The starting design is a 116-residue nanobody with no reliably predicted position on its target, an arsenate reductase from Chloroflexota.

Target: MSAEEIKKLSKMSSVDEMFAWRSPSSKPYRDLRGKATDDELIEMMVNEPRFIRRPILTDWSQVVFGFKQGAYDELI

Starting nanobody: QLQLVESGGGLVQAGGSMRLSCAASGTILIGLTGWHRQAPGKQRELVAKIFRHITIYDDSVKGRFTISRDNTKNTVYLQMNSLKVEDTAVYYCAAYIPYHLSVKYWGQGTQVTVSS

The predicted pose of the binder on its target:
């Protein structure tokens, strides 16, 4: 996923919601939450896609990152 | 390929100061880098880590230890002040380079001994 695509999706929600903080792959980096800038997290997600929460559900006006009960009802 | 070499350890009296260095070769340290320590009979534990300008410390060393990075020397430092006997351990440098999730590089360690 390109930096432009990541920026576009994150603007519909936030970089913090897009970043896969709960992933086992992110464990060494969890302490950066609330301290790293959006640009720093975007750079991480560009270089390592496993930092991006999945699945991604969007109609290009709203986005949902990860599996959340009820969040998908707004998009259907 | 990345190699990490720690230096600066030794014997120091309680209340003293010491500076550890972790010199990297092979590639530039641009990712998450930090210091861990292992006291006799204990598991290795995080002391401090640095990512760009963000520093994170274990509660036991906050206000006494400072991690820093000099990119021109490809070196990460740990300044240790107000040393306590409890700080006695082998100190290891660790790095994830560049943004690798499952690969961690370790140095060989440097002994720090704090006498009362």
């Amino acid at each position: 996923m390109s930096a432009e695509e990541i920026k576009k999706l994150s603007k519909m929600s936030s970089v913090d919601e897009m970043f896969a903080w709960r992933s086992p792959s992110s464990k060494p980096y969890r302490d950066l939450r609330g301290k790293a800038t959006d640009d720093e997290l975007i750079e991480m997600m560009v270089n390592e896609p496993r930092f991006i929460r999945r699945p991604i559900l969007t109609d290009w006006s709203q986005v949902v990152f990860g599996f959340k009960q009820g969040a998908y009802d707004e998009l259907i | 390929q990345l190699q990490l070499v720690e230096s600066g350890g030794g014997l120091v009296q309680a209340g003293g100061s010491m500076r550890l260095s972790c010199a990297a070769s092979g590639t530039i340290l641009i990712g998450l880098t930090g210091w861990h320590r292992q006291a006799p009979g204990k598991q290795r534990e995080l002391v401090a880590k640095i990512f760009r300008h963000i520093t994170i410390y274990d509660d036991s060393v906050k206000g006494r230890f400072t991690i820093s990075r000099d990119n021109t020397k490809n070196t990460v430092y740990l300044q240790m002040n107000s040393l306590k006997v409890e700080d006695t351990a082998v100190y290891y440098c660790a790095a994830y380079i560049p943004y690798h999730l499952s690969v961690k590089y370790w140095g060989q360690g440097t002994q720090v001994t704090v006498s009362s």

All structures and outcomes here are computed, not measured. Numbering is sequential along each chain rather than antibody-style. Edits are always to the binder, and the template is the best design so far.

Problem: The loops have no settled contacts yet. Do L32->W in CDR1, with H53->N and I56->W in CDR2, compromise predicted binding?

Solution: Yes, they do. The variant also lacks a dependable pose, so contacts cannot explain the decline.

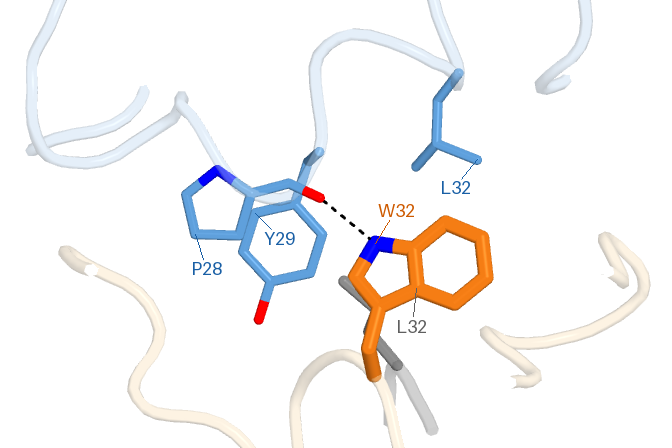
L32->W near target P28, Y29 and L32, with the old side chain gray, the new one orange and target residues blue. In every panel, a dashed line is a polar contact in that particular model; the discussion ignores those that don't recur across predictions.

Problem: Is a variant of that same unplaced template, with L29->S in CDR1 and Y96->H in CDR3, a stronger predicted binder?

Solution: No, about equivalent, so the template stays. H96 rests on target P28, while S29 finds no steady partner.

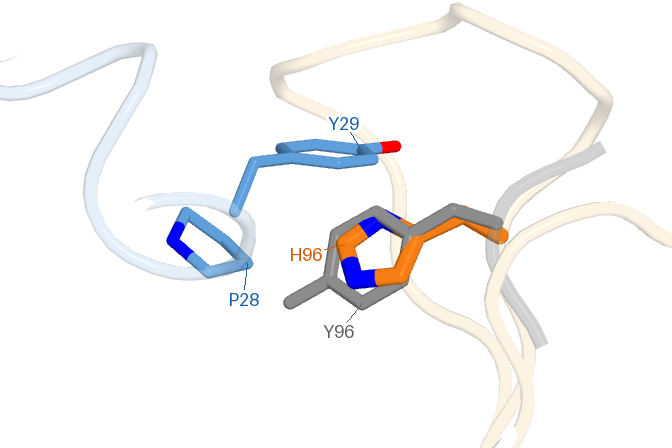
Y96->H near target P28 and Y29.

Problem: Which direction does predicted affinity move with I54->V in CDR2 plus Y99->R and L101->P in CDR3, all positions without established contacts?

Solution: Sharply upward, and this becomes the template. V54 lies against target L32 and K35, and R99 grazes target N47. P101 nestles against target N47, E48 and F51, and its backbone hydrogen-bonds to target Y29. Proline may stiffen the loop helpfully, though no edit is isolated.

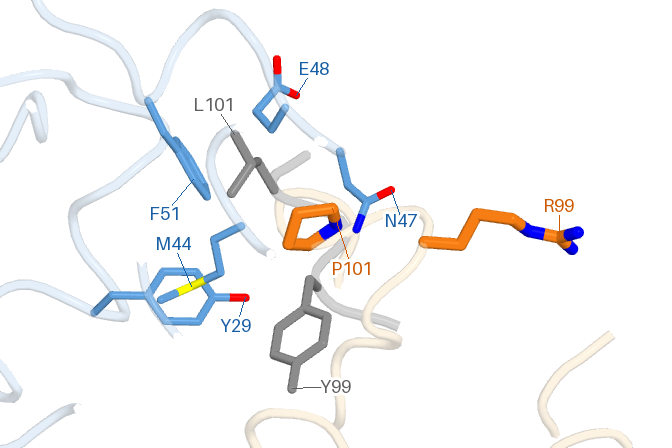
L101->P and Y99->R near target Y29, N47, E48 and F51, with the old binder overlaid on the new pose.

Problem: Binder F51 touches target L32, A36, E40 and M44; V54 touches target L32 and K35. Would F51->Y and V54->T be expected to raise or lower binding?

Solution: Raise it, most likely, and both carry forward. Y51 hydrogen-bonds to target E43, while T54 and the binder's H53 backbone bond to target E40. The added hydroxyls probably suit this acidic helix while preserving side-chain shape.

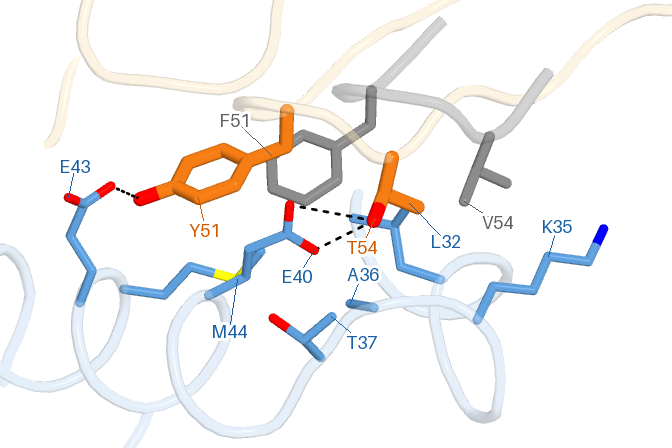
F51->Y and V54->T near target K35, E40, E43 and M44.

Problem: Binder L32 touches target P28 and Y29, K49 in CDR2 salt-bridges target D31, and Y51 bonds to target E43. Do L32->I, K49->L and Y51->R compromise predicted binding?

Solution: Yes, severely. No credible pose remains, plausibly because a charge pair and an aromatic surface disappear together.

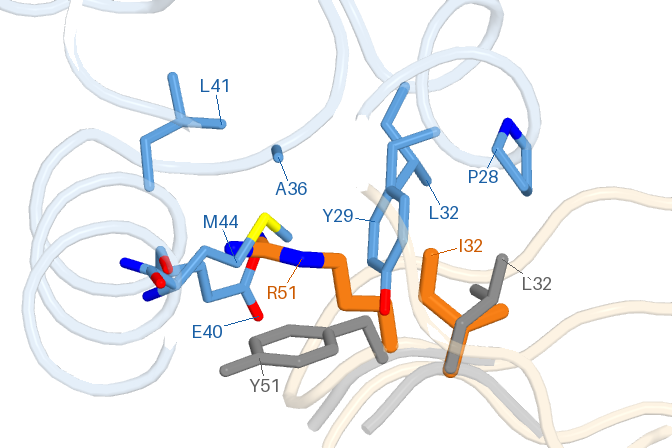
Y51->R and L32->I overlaid on the earlier pose, near target P28, Y29, E40 and M44.

Problem: Y96 rests on target P28, and P101 on target S25, E48, R50 and F51. Is the Y96->M, P101->Y variant a stronger predicted binder?

Solution: No, weaker. M96 only brushes the surface, and Y101 loses target S25 and F51, suggesting a looser CDR3 fit.

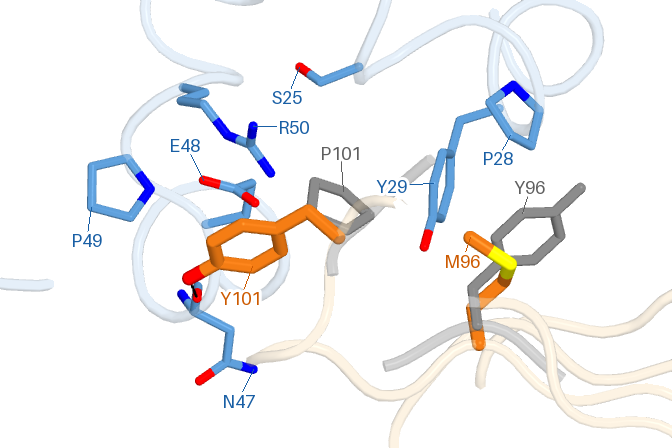
P101->Y and Y96->M near target S25, P28, E48 and R50.

Problem: R52 salt-bridges target E43, while H53 and T54 hydrogen-bond to target E40. Which way does modelled affinity move with R52->N, H53->N and T54->R?

Solution: Steeply downward. The pose becomes uncertain, perhaps because arginine at 54 replaces neither the charge at 52 nor threonine's short-range bonding.

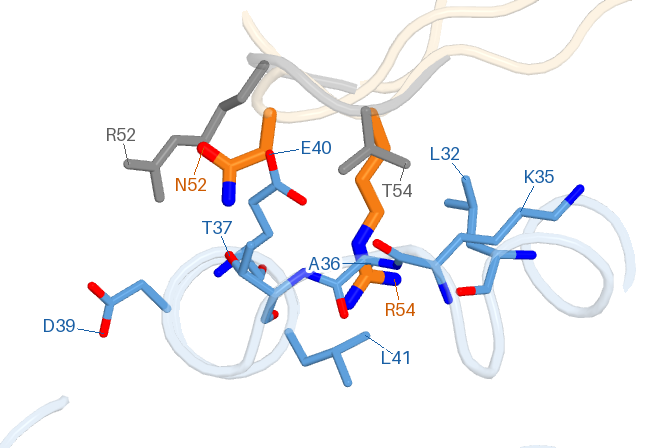
T54->R and R52->N overlaid on the earlier pose, near target K35, D39 and E40.

Problem: Y51 bonds to target E43, and H53 and T54 to target E40. Would Y51->F, H53->R and T54->Y be expected to raise or lower binding?

Solution: Lower it, most likely. Binder F51 still packs, R53 has no steady partner, and Y54 bonds to the backbone of target K35. Binder R52 gains a salt bridge to target E40, apparently too little to offset the lost hydrogen bonds.

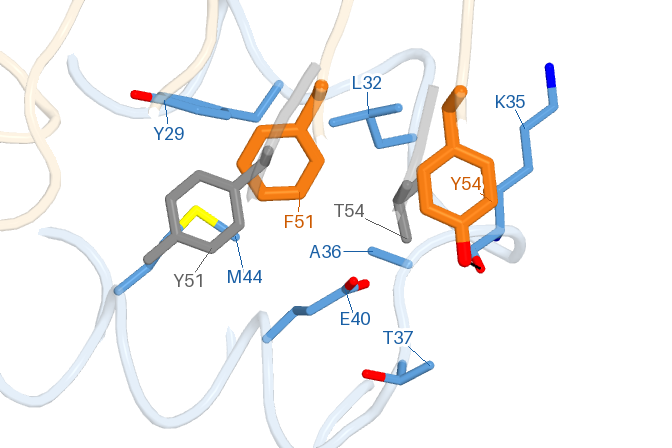
T54->Y and Y51->F near target L32, K35, E40 and M44.

Problem: I30 in CDR1 grazes target N47, T54 bonds to target E40, and Y96 touches target P28. Do I30->L, T54->V and Y96->R compromise predicted binding?

Solution: Yes, they weaken it. L30 makes no lasting contact, R96 lies against target P28 and Y29, and V54 loses target E40. Valine resembles threonine without the hydroxyl, making lost bonding a plausible cause.

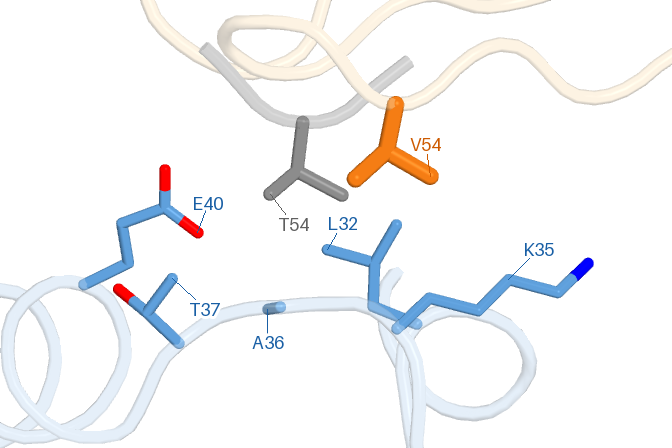
T54->V near target L32, K35 and E40.

Problem: Binder L32 covers target P28 and Y29, K49 pairs with target D31, and H53's backbone bonds to target E40. Is the L32->Q, K49->E, H53->T variant a stronger predicted binder?

Solution: No, far weaker, with no trustworthy placement. Glutamate would likely repel target D31, and polar glutamine may suit the proline and tyrosine rings poorly.

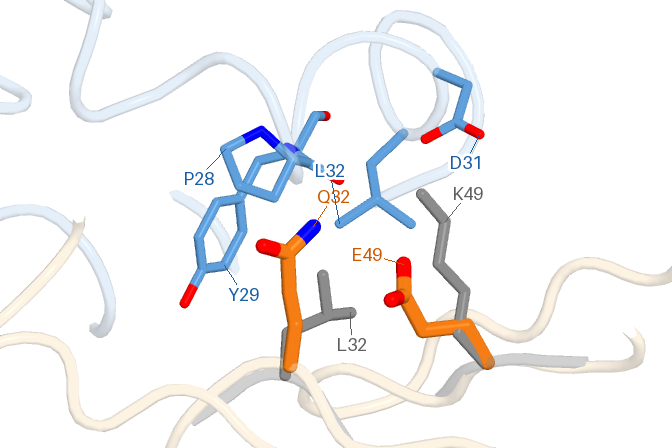
L32->Q and K49->E overlaid on the earlier pose, near target P28, Y29 and D31.

Problem: G31 in CDR1 skims target Y29, Y51 presses on target E40 and M44, and Y96 on target P28. Where does predicted affinity go with G31->L, Y51->W and Y96->S?

Solution: Far downward, leaving no settled pose. Added bulk at 31 and 51 may crowd the interface, while serine offers little packing surface.

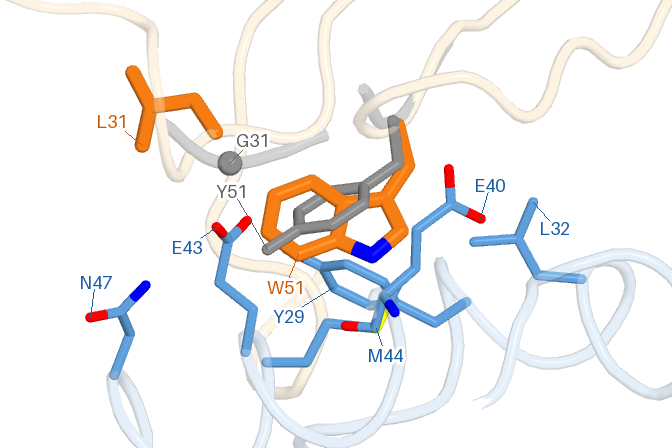
Y51->W and G31->L overlaid on the earlier pose, near target Y29, E43 and M44.

Problem: In CDR3, I97 has no steady partner and P98 touches target N47. Would I97->L and P98->L be expected to raise or lower binding?

Solution: Raise it, most likely, giving a new template. L97 still has no partner, but L98 reaches target E43 and its backbone bonds to target N47. The backbones of binder P101 and target D39 also gain hydrogen bonds, with target Y29 and binder R52 respectively. Replacing proline frees a backbone NH and may let the loop settle closer.

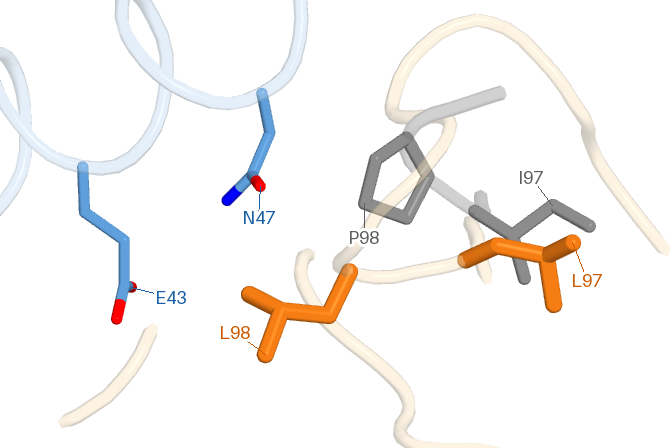
P98->L and I97->L near target E43 and N47, with the old binder overlaid on the new pose.

Problem: T54 bonds to target E40, while K104 in CDR3 has no regular contact. Do T54->V and K104->E compromise predicted binding?

Solution: Yes, greatly. V54 still packs, but it and binder H53 lose their bonds to target E40, a likely cost. E104 stays out of steady contact, though its negative charge might disfavor this acidic site from a distance.

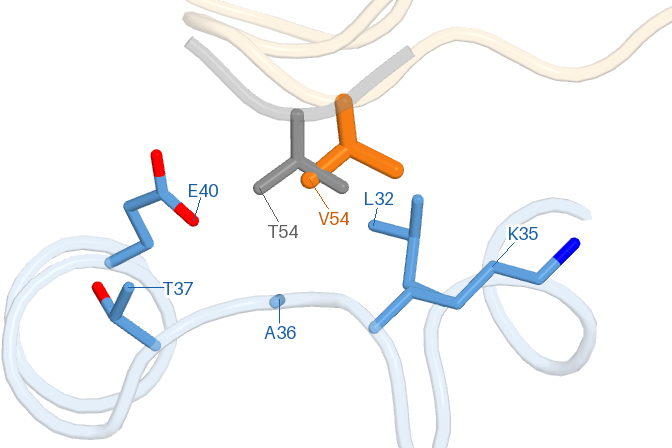
T54->V near target K35, A36 and E40.

Problem: L98 contacts target E43 and N47, and S102 in CDR3 hydrogen-bonds to target E48. Is the L98->V, S102->K variant a stronger predicted binder?

Solution: No, roughly equivalent, and it is not kept. K102 salt-bridges target E48 but approaches the positive target R50, while V98 loses the bond to target N47. Gains and losses may cancel.

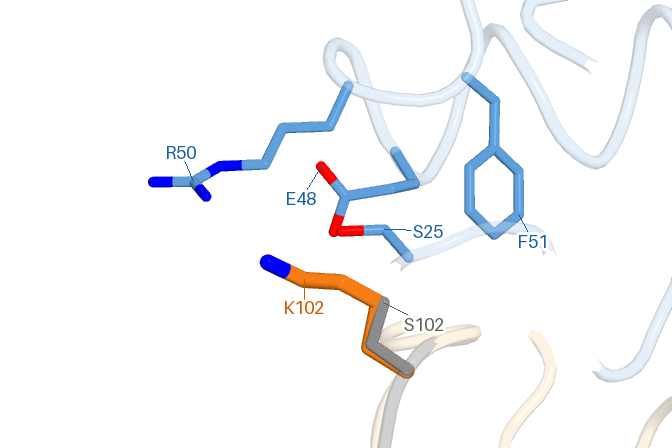
S102->K near target S25, E48, R50 and F51.

Problem: K49 engages target D31 and the backbone of target P28, while R99 grazes target N47. Which direction does computed affinity move with K49->R and R99->Q?

Solution: Downward. R49 keeps lysine's interactions and Q99 bonds to target N47, so their own contacts don't explain it. Losses nearby might: binder L32 leaves target P28, and L98 loses its backbone bond to target N47.

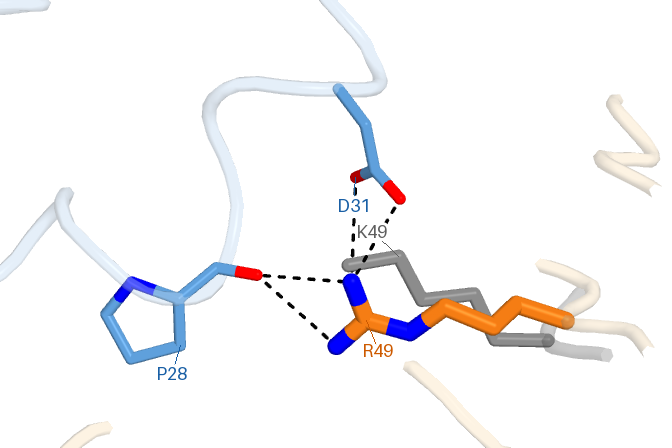
K49->R near target P28 and D31.

Problem: R52 contacts target D39 and E40, Y96 meets target P28, and L98 meets target E43 and N47. Would R52->I, Y96->N and L98->Q be expected to raise or lower binding?

Solution: Lower it, most likely by a lot. I52 lies against target E40 and E43, N96 merely brushes target Y29, and Q98 bonds to target E43 as binder Y51 loses that bond. Losing both a positive charge and an aromatic ring probably matters.

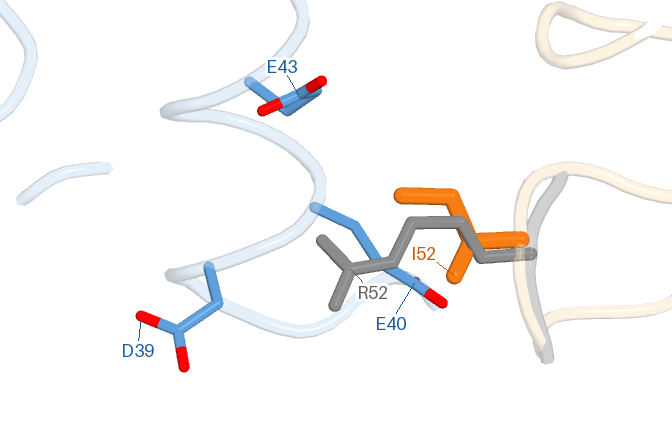
R52->I near target D39, E40 and E43.

Problem: T54 holds target E40, Y96 touches target P28, and P101 meets target Y29, N47, E48 and F51. Do T54->N, Y96->N and P101->N compromise predicted binding?

Solution: Yes, heavily, and the binder cannot be placed reliably. Asparagine likely reproduces neither threonine's bonding geometry nor the rings' packing.

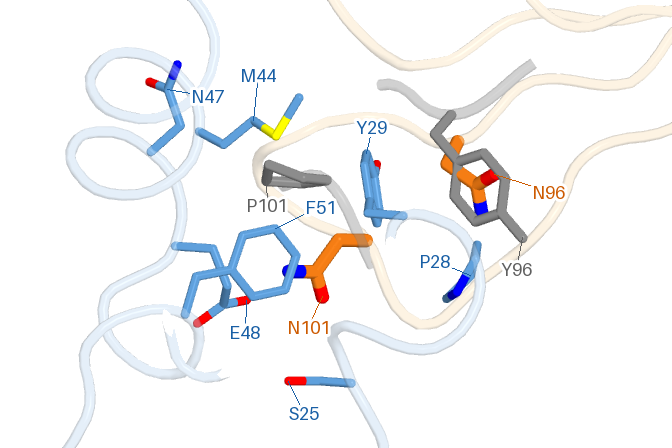
P101->N and Y96->N overlaid on the earlier pose, near target P28, Y29, E48 and F51.

Problem: Binder L32 sits on target P28 and Y29, R52 on target D39 and E40, and I56 on target D31 and L32. Is the L32->V, R52->Y, I56->H variant a stronger predicted binder?

Solution: No, much weaker, without a convincing pose. The edits may erode nonpolar packing while removing a favorable charge.

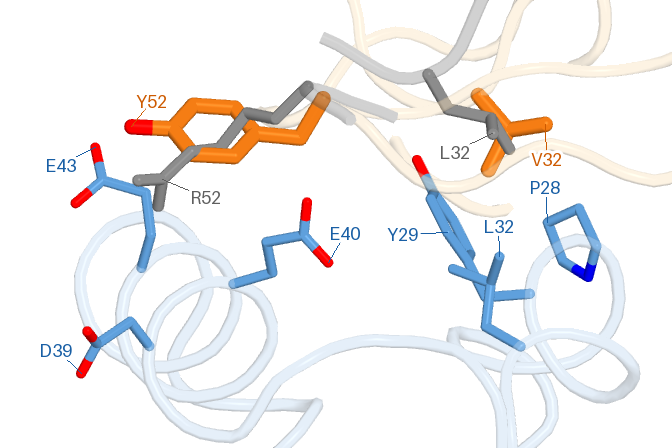
L32->V and R52->Y near target P28, Y29, D39 and E40.

Problem: Y51 bonds to target E43, and R52 to the backbone of target D39. Which way does predicted affinity move with Y51->M and R52->D?

Solution: Sharply downward. M51 touches target L32 and M44 but lacks tyrosine's hydrogen bond, and D52 sits against the likewise negative target E40. Repulsion probably compounds the lost bonding.

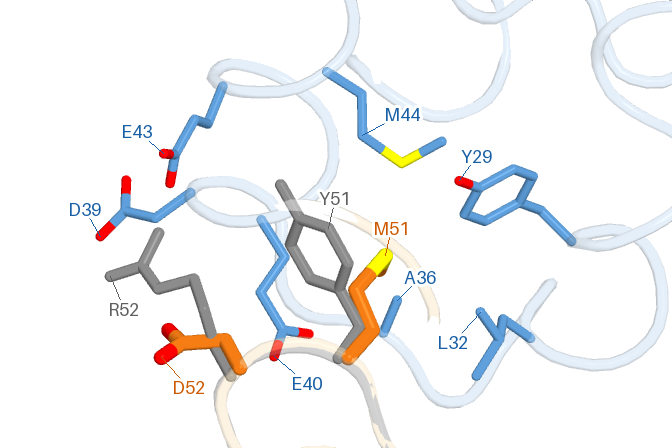
Y51->M and R52->D near target D39, E40, E43 and M44.

The best design carries F51->Y, I54->T, I97->L, P98->L, Y99->R and L101->P. It has a confidently modelled interface and is predicted to bind far better than the start.

Final nanobody: QLQLVESGGGLVQAGGSMRLSCAASGTILIGLTGWHRQAPGKQRELVAKIYRHTTIYDDSVKGRFTISRDNTKNTVYLQMNSLKVEDTAVYYCAAYLLRHPSVKYWGQGTQVTVSS

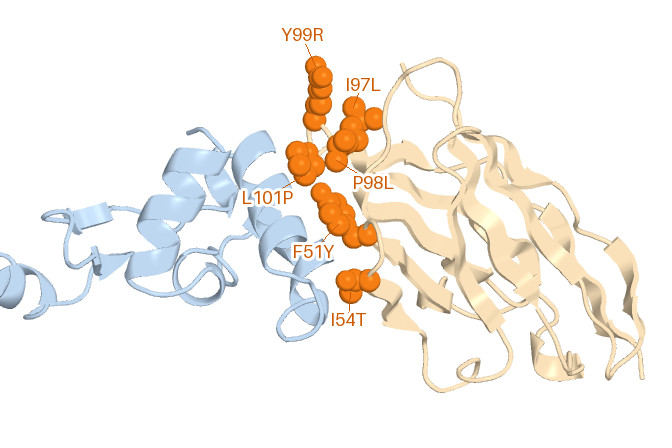
The final complex, with the target pale blue, the binder pale orange and side chains that differ from the start as orange spheres.

Because edits come in groups, preferences at single positions are inferences. Against the target's acidic D39, E40 and E43, the predictions favor hydrogen-bond donors and positive charge in CDR2: tyrosine at 51, arginine at 52 and a small, hydroxyl-bearing threonine at 54, supported by the backbone at 53. Around target P28, Y29, D31 and L32, they favor the binder's nonpolar L32 and I56, a ring at 96 and lysine at 49. Toward target N47, E48 and F51, they favor leucine with a free backbone NH at 98, compact proline at 101 and a polar partner for target E48 at 102.

They disfavor variants that put acids at binder positions 49 or 52, strip the hydroxyls from 51 and 54, add bulk there, or trade the rings at 96 and 101 for small polar side chains.